The target is glutaredoxin from Desulfuromonas thiophila.

Target sequence: MPEIHFYFSPLCPRCRGARRELERLRQQRPDLTIEEINVLRQPLRSWRAGIRLIPALQAGAQHLSGLWLNPAQLQAFLDRLDADNDRLD

Starting nanobody (VHH) binder, numbered sequentially along the chain: QVQLQESGGGLVQPGGSLRLSCAASGSITIFTVMGWYRQAPGKQRELVAAIAYGGDTDYADSVKGRFTISRDNAKNTVYLQMNSLKPEDTAVYYCTALDFLRGNTYWGQGTQVTVSS

Computed backbone of the complex, before any changes:
């Protein structure tokens, strides 16, 4: 299971909602490893990773970004990661 | 509306220098990354240099040691000092700026740099 990178900014109110939903998912999926990346502190890392809009999630080959990340989008993202991980077995 | 205005291109002899400037107008948006790409005829647009709001820089290998990117955050302006220019540096140079919050990548119109004897 690849590490999930969560790209955010303290200046981004939308990112607070996304973090709350991720925390809820972490409580249900303790196998998830999440690194939070502040795009103001690491902007070139974020840019090299292909991030152009926050909040964003990236893990392995999967990417999710949007102005408003809802629980359904987050679950679909996790489902894609689970599918990718199963194929590697 | 954000507009990027480039200047400073031109014709120069090999070994010469040019300084490109790019000013962003139309917003007080914090651009977390600003930079320069170039496109030579028949080639893909390629990164030349990028600079973060905090000053961290990234350069293409082909320009390291010869080009220096800098920015003036108060003026929303990015600069590219190009020294020891070579014919292979001939290209249209494009300014770019990124706003992570809105997800917009802005591009300038391009400025021609020609390095020829």
């Amino acid at each position: 299971m690849p590490e999930i990178h969560f790209y955010f900014s303290p200046l981004c109110p939308r990112c607070r909602g996304a973090r709350r939903e991720l925390e809820r998912l972490r409580q249900q999926r303790p196998d998830l490893t999440i690194e939070e990346i502040n795009v103001l502190r690491q902007p070139l890392r974020s840019w090299r990773a292909g991030i152009r809009l926050i909040p964003a999630l990236q893990a392995g080959a999967q990417h999710l970004s949007g102005l408003w990340l809802n629980p359904a989008q987050l679950q679909a993202f996790l489902d894609r990661l689970d599918a990718d991980n199963d194929r590697l077995d | 509306q954000v507009q990027l205005q480039e200047s400073g291109g031109g014709l120069v002899q090999p070994g010469g220098s040019l300084r490109l400037s790019c000013a962003a107008s139309g917003s007080i948006t914090i651009f977390t990354v600003m930079g320069w790409y170039r496109q030579a005829p028949g080639k893909q647009r390629e990164l030349v240099a990028a600079i973060a709001y905090g000053g961290d820089t990234d350069y293409a290998d082909s320009v390291k040691g010869r080009f220096t990117i800098s920015r003036d955050n108060a003026k929303n302006t990015v600069y590219l000092q190009m020294n020891s220019l070579k014919p292979e540096d001939t290209a249209v140079y494009y300014c770019t700026a990124l706003d992570f919050l809105r997800g917009n990548t802005y591009w300038g119109q391009g400025t021609q740099v020609t390095v020829s004897s």

The structures and binding effects described here are model predictions, so experiments might show something different.

## Trial 1: positions 52 and 57

If we introduce Ala52→Ile/Thr57→Ile into the binder's CDR2 loop, we see looser predicted binding. In the parent sequence, meaning the best design so far, Ala52 rests against the target's helical residues Pro43 and Leu44, while Thr57 only grazes Leu44. The variant cannot be placed reliably on the target. Isoleucine may be too bulky for the space alanine fills, although either replacement could be responsible. Neither is kept.

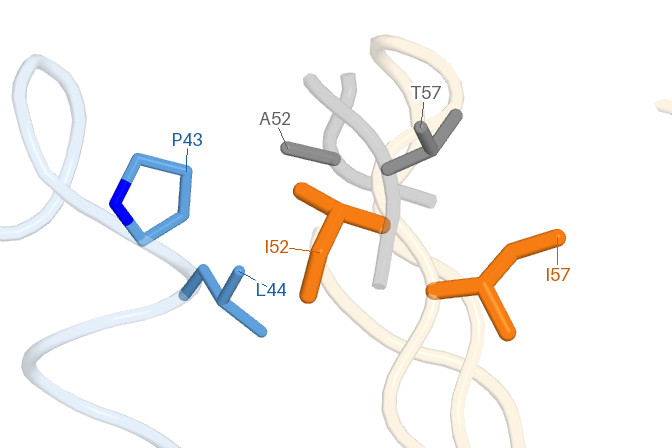
Ala52→Ile/Thr57→Ile near target Pro43 and Leu44, with old side chains in gray, new ones in orange and target residues in blue. In every panel, a dashed line is a polar contact in that particular model; only those that persist from model to model count as bonds in the text.

## Trial 2: positions 57 and 100

The change is Thr57→Trp/Phe100→Asp, and the computed effect is a much looser hold on the target. Phe100, in CDR3, ordinarily nestles among target residues that include Val39, Pro43, Ile51 and Arg52, and its backbone hydrogen-bonds to that of target Ile54. No dependable binding arrangement emerges for the variant. A small, charged aspartate probably suits this largely nonpolar site poorly, though the tryptophan may also interfere. The parent sequence stands.

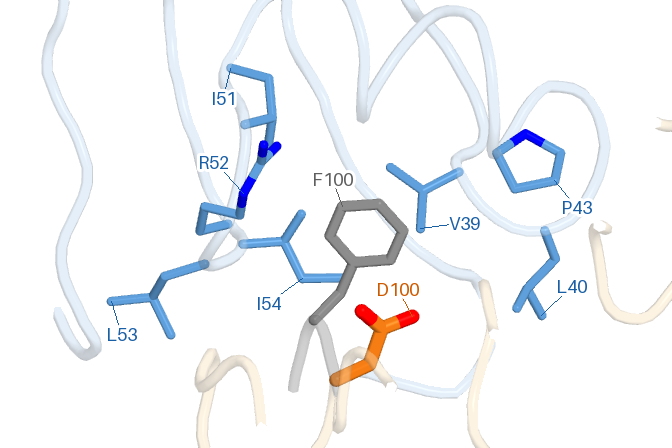
Phe100→Asp laid onto the earlier design's pose, among target residues including Val39, Pro43, Ile51 and Ile54.

## Trial 3: positions 98 and 99

After Leu98→Asn/Asp99→Gln in CDR3, the predicted affinity is much higher. Leu98 simply leans on target Arg52, whereas Asn98 lies against both Arg52 and Trp47 and hydrogen-bonds to the Arg52 backbone. Gln99 makes no lasting contact. Elsewhere, binder Tyr37 gains a hydrogen bond to target Trp47 and binder Asp58 settles against target Arg48, while binder Leu47 and Ala50 lose touch with Trp47.

A short amide that satisfies a backbone polar group plausibly explains the gain, but the two replacements are not tested apart. Both enter the parent sequence.

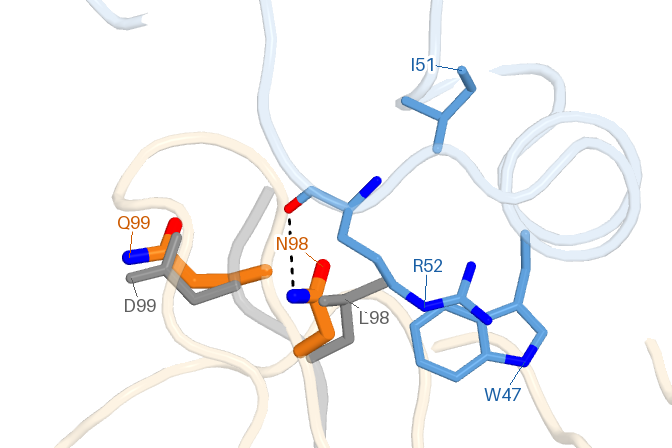
Leu98→Asn/Asp99→Gln with target Trp47, Ile51 and Arg52.

## Trial 4: positions 58 and 103

With Asp58→Tyr/Gly103→Leu, modelled binding suffers badly. Binder Asp58 forms a salt bridge with target Arg48, which a neutral tyrosine cannot reproduce. Gly103 sits at the fringe of target Arg52 and Leu53, where leucine could crowd the interface or restrict the CDR3 backbone. The variant's placement is too uncertain to distinguish these explanations, and both replacements are dropped.

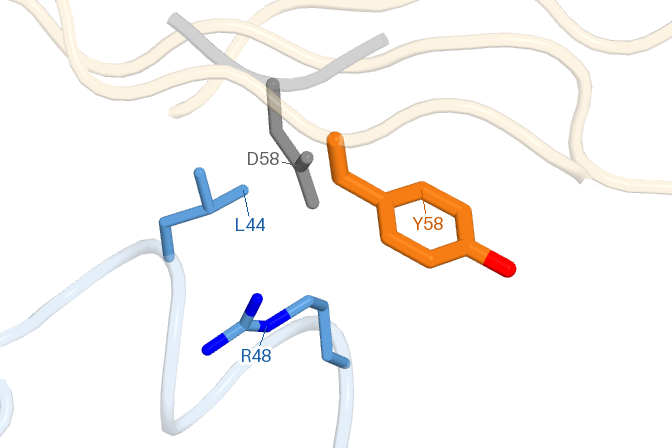
Asp58→Tyr beside target Leu44 and Arg48.

## Trial 5: positions 32 and 101

Swapping in Thr32→His/Leu101→Phe is expected to make the nanobody a stronger binder. In CDR1, position 32 shifts its contact from target Pro43 to Leu40. In CDR3, Leu101 touches target Cys12, whereas Phe101 spreads across Ser9, Leu11, Leu40 and Ile54 and retains the backbone hydrogen bond to target Arg14. The two rings appear to cover a mostly nonpolar stretch of target loops more fully. Both are carried forward.

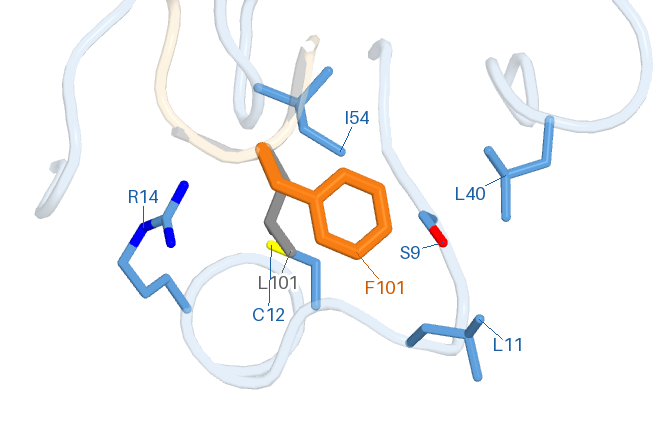
Leu101→Phe among target Ser9, Leu11, Cys12, Arg14, Leu40 and Ile54.

## Trial 6: positions 29 and 105

Thr29→Ser/Thr105→Arg is predicted to render the binder far less potent at binding than the parent sequence. Position 29 has no stable contact with either side chain. Thr105 brushes target Trp47 and Arg52, while Arg105 presses on Trp47. At the same time, binder Asn98 loses its packing against target Arg52, and binder Phe101 loses target Leu11. A long, positive side chain near Arg52 may unsettle CDR3. The pair is discarded.

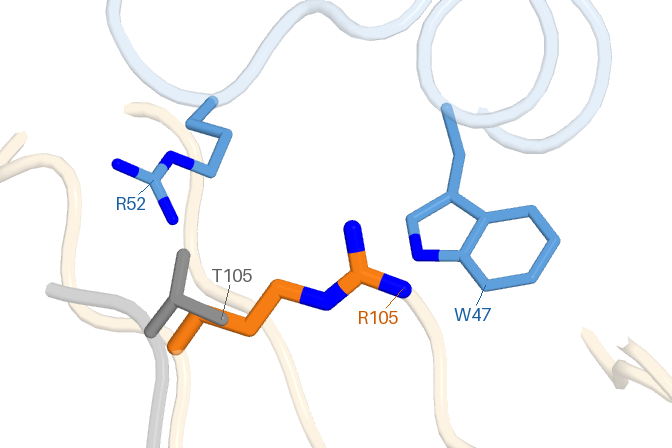
Thr105→Arg beside target Trp47 and Arg52.

## Trial 7: positions 59 and 105

If we introduce Tyr59→Ile/Thr105→Arg, the computed binding is much looser. Position 59 gives up a marginal contact with target Arg48. Arg105 again meets target Trp47, but binder Tyr37 loses its hydrogen bond to that residue, and neither Asn98 nor Phe100 stays packed against target Arg52. The recurring disturbance casts suspicion on the added arginine. The parent sequence is unchanged.

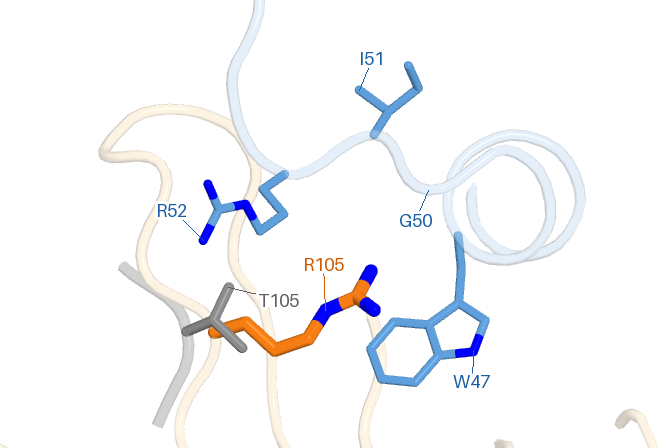
Thr105→Arg with target Trp47, Gly50, Ile51 and Arg52.

## Trial 8: positions 32 and 105

The change is His32→Thr/Thr105→Arg, and the modelled hold on the target is far looser. The histidine that contacts target Leu40 is removed, and the variant has no trustworthy pose to inspect. Arg105 has now fared poorly with three different partners, which suggests that it is a liability, although losing His32 may add to the cost. Neither replacement is adopted.

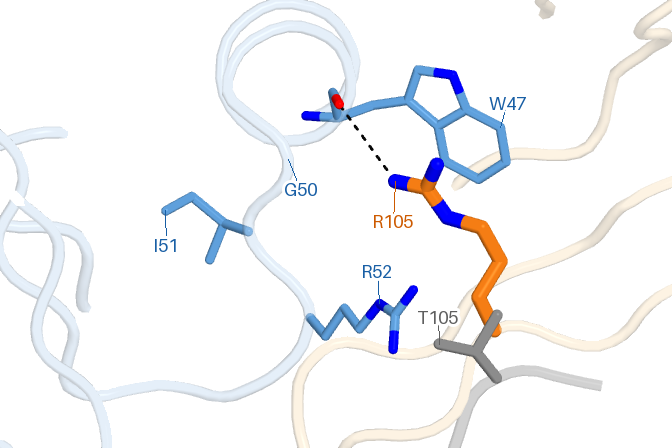
Thr105→Arg near target Trp47, Gly50, Ile51 and Arg52.

## Trial 9: positions 59 and 99

After Tyr59→Ile/Gln99→Asp, the predicted affinity is higher. The contacts do not explain why: Ile59 has no persistent partner on the target, and position 99 only skims target Arg52 before and after. Restoring a negative charge near that arginine might help. The result also suggests that Ile59 is not the main problem in trial 7, and that Gln99 is not essential to the gain in trial 3. Both replacements join the parent sequence.

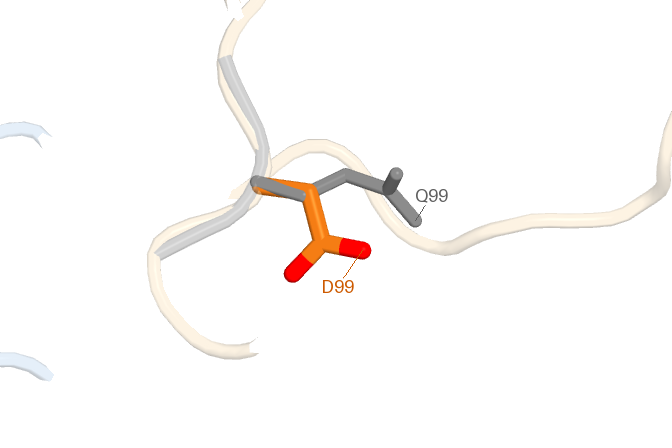
Gln99→Asp, with no target residue close enough to be drawn.

## Trial 10: positions 98 and 99

With Asn98→Gln/Asp99→His, computed binding suffers greatly. Gln98 keeps asparagine's contacts, including the hydrogen bond to the backbone of target Arg52, and His99 remains peripheral. The differences lie around target Trp47, which gains binder Leu47, Ala50 and Phe100 as neighbors but loses its hydrogen bond with Tyr37 and its packing with Thr96. Glutamine's extra methylene may shift the fit, or the lost charge at 99 may matter. The parent sequence is retained.

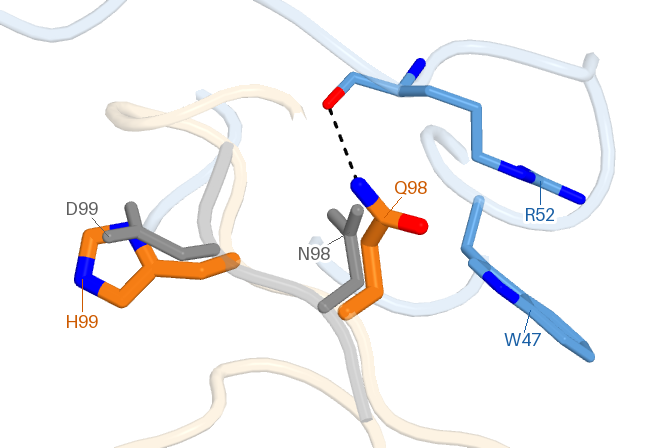
Asn98→Gln/Asp99→His beside target Trp47 and Arg52.

## Trial 11: positions 32 and 101

Swapping in His32→Thr/Phe101→Leu leaves a much weaker binder in the prediction. This reverses trial 5. Thr32 returns to target Pro43, and Leu101 returns to target Cys12, leaving Ser9, Leu11, Leu40 and Ile54. The backbone hydrogen bond to target Arg14 survives, so the pair's advantage probably comes from side-chain packing. His32 and Phe101 stay.

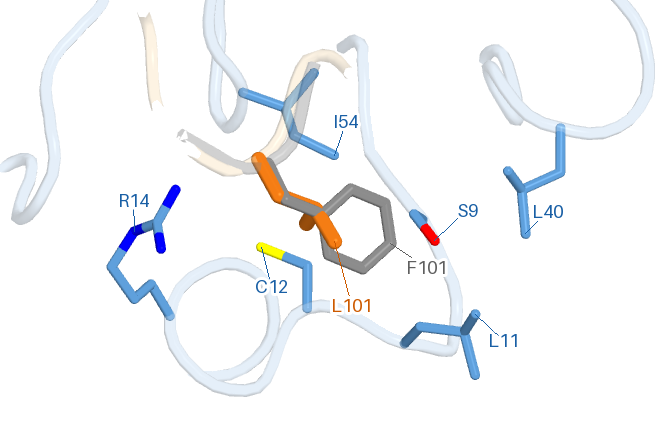
Phe101→Leu among target Ser9, Leu11, Cys12, Arg14, Leu40 and Ile54.

## Trial 12: positions 51 and 100

Ile51→Tyr/Phe100→Leu is expected to make the binder far less effective at holding the target. Binder position 51 loses only a glancing contact with target Leu44. Leu100 preserves the backbone hydrogen bond with target Ile54 but no longer reaches Pro43 or Ser46. Although binder Asp58 picks up target Leu44, CDR1 loses contacts: His32 with target Leu40, and Val33 with target Pro43 and Leu44. Leucine seems too small for this site, though Tyr51 may share the blame. Both are set aside.

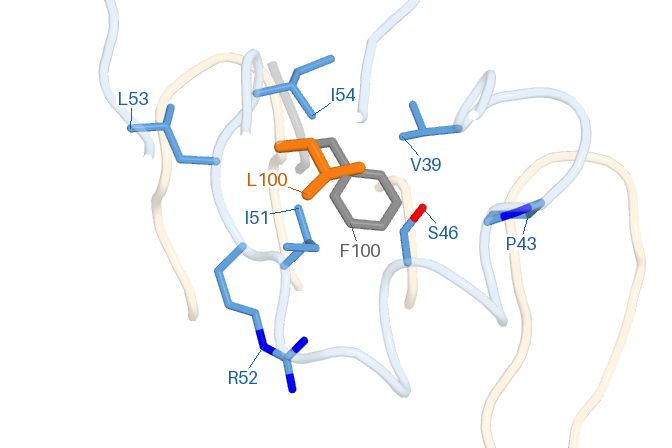
Phe100→Leu with target residues including Val39, Pro43, Ser46 and Ile54.

## Trial 13: positions 96 and 101

If we introduce Thr96→Tyr/Phe101→Tyr, we see looser modelled binding. Tyr96 maintains packing against target Trp47 and adds a hydrogen bond to it. Tyr101 hydrogen-bonds to target Ser9 but loses Leu11 and Leu40, and binder His32 also parts from Leu40. A hydroxyl must shed water to enter an interface, so the new bonds may not repay the lost nonpolar contact. The parent sequence stands.

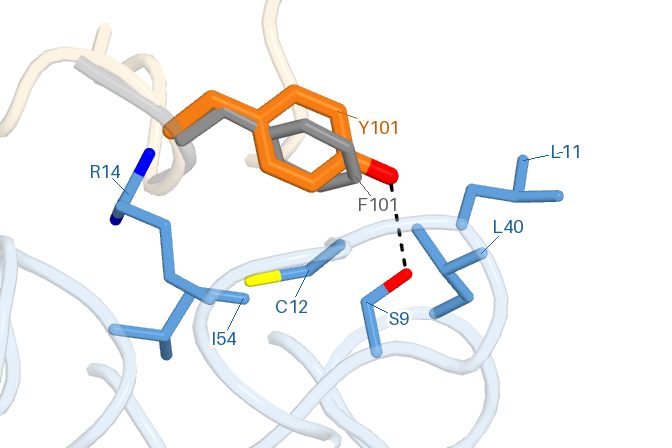
Phe101→Tyr with target residues including Ser9, Leu11, Leu40 and Ile54.

## Trial 14: positions 99 and 105

The change is Asp99→Gln/Thr105→Trp, and the predicted hold is much looser. Position 99 stays at the edge of target Arg52. Trp105 lies against target Trp47, Gly50 and Arg52, covering more than threonine does, but binder Asn98 loses its hydrogen bond to the Arg52 backbone and binder His32 loses target Leu40. Since tryptophan is uncharged, bulk may be the fault it shares with arginine here, though removing Asp99 could contribute. Neither replacement is kept.

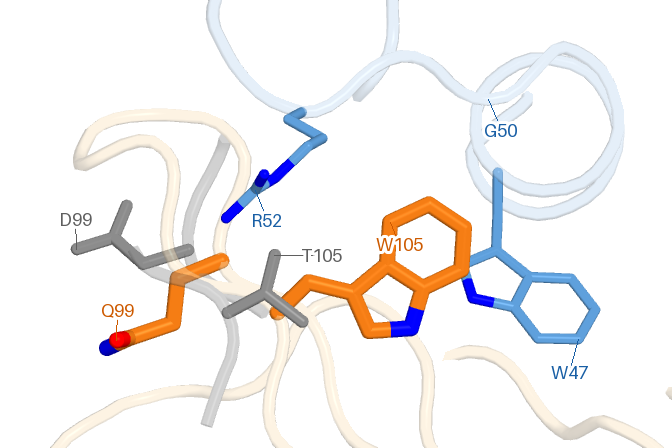
Asp99→Gln/Thr105→Trp near target Trp47, Gly50 and Arg52.

## Trial 15: positions 58 and 100

After Asp58→Arg/Phe100→Tyr, the computed affinity is far lower. The salt bridge with target Arg48 gives way to two positive charges side by side. Tyr100 keeps phenylalanine's contacts and adds hydrogen bonds to the backbone of target Pro43 and Trp47, but binder Thr96 leaves Trp47 and binder Asn98 loses its bond to target Arg52. Charge repulsion is a likely cause, and the tyrosine's own effect remains unresolved. The pair is rejected.

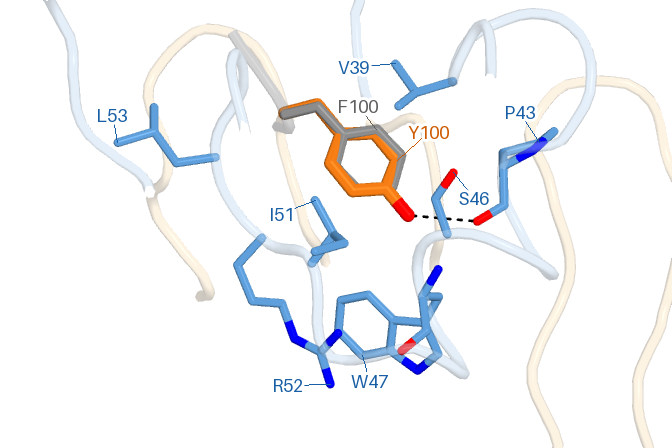
Phe100→Tyr among target residues including Val39, Pro43, Trp47 and Arg52.

## Trial 16: positions 32 and 105

With His32→Leu/Thr105→Tyr, predicted binding suffers severely. Leu32 touches target Val39 as well as Leu40, and Tyr105 rests on target Arg52. However, binder Tyr37 loses its hydrogen bond to target Trp47, and binder Phe101 loses target Leu40. This fits the idea that a large residue at 105 disturbs more useful contacts, although Leu32 might also displace Phe101. The parent sequence is retained.

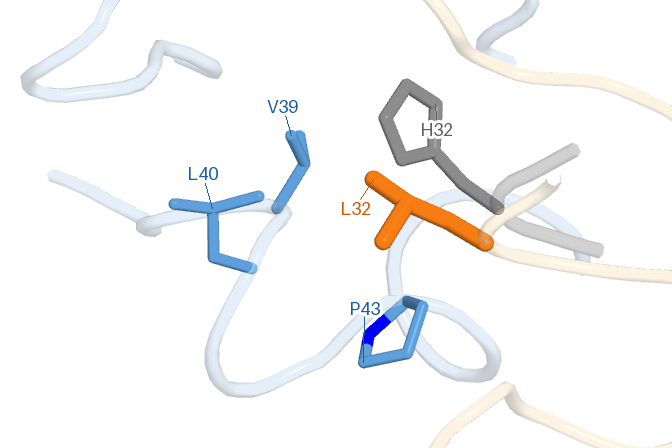
His32→Leu beside target Val39, Leu40 and Pro43.

## The resulting design

The best design is the one from trial 9, which differs from the start by Thr32→His/Tyr59→Ile/Leu98→Asn/Leu101→Phe. It is predicted to bind far better than the starting nanobody, and its interface is modelled with confidence.

Final sequence: QVQLQESGGGLVQPGGSLRLSCAASGSITIFHVMGWYRQAPGKQRELVAAIAYGGDTDIADSVKGRFTISRDNAKNTVYLQMNSLKPEDTAVYYCTANDFFRGNTYWGQGTQVTVSS

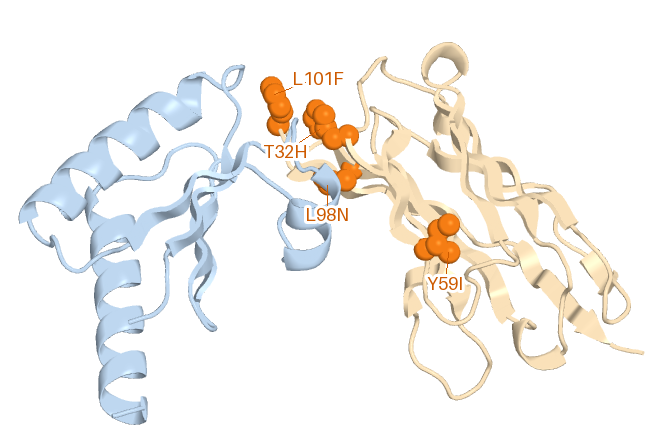
The whole final complex, with the target in pale blue, the binder in pale orange and side chains that differ from the start as orange spheres.

Against this target, the predictions favor two adjacent phenylalanines in CDR3. Phe100 fills the site lined by target Val39, Pro43, Ser46, Ile51 and Arg52, while Phe101, together with His32, covers the patch around target Leu40. Backbone hydrogen bonds to target Ile54 and Arg14 anchor the loop.

Along the target helix, they favor small nonpolar side chains at binder positions 33 and 52, and an acidic residue at 58 opposite target Arg48. Target Trp47 is best accommodated by binder Tyr37, Thr96 and Asn98, whose short amide also reaches the target's Arg52 backbone. Ile59 and Asp99 are favored as a pair despite making little contact.

Because the replacements come in pairs, the features to avoid are inferences: bulk at 52 or 105, a smaller residue at 100, an added hydroxyl at 101, and loss of the negative charge at 58. In general, the predictions favor preserving the fit around target Leu40, Trp47 and Arg52 over adding contacts that disturb it.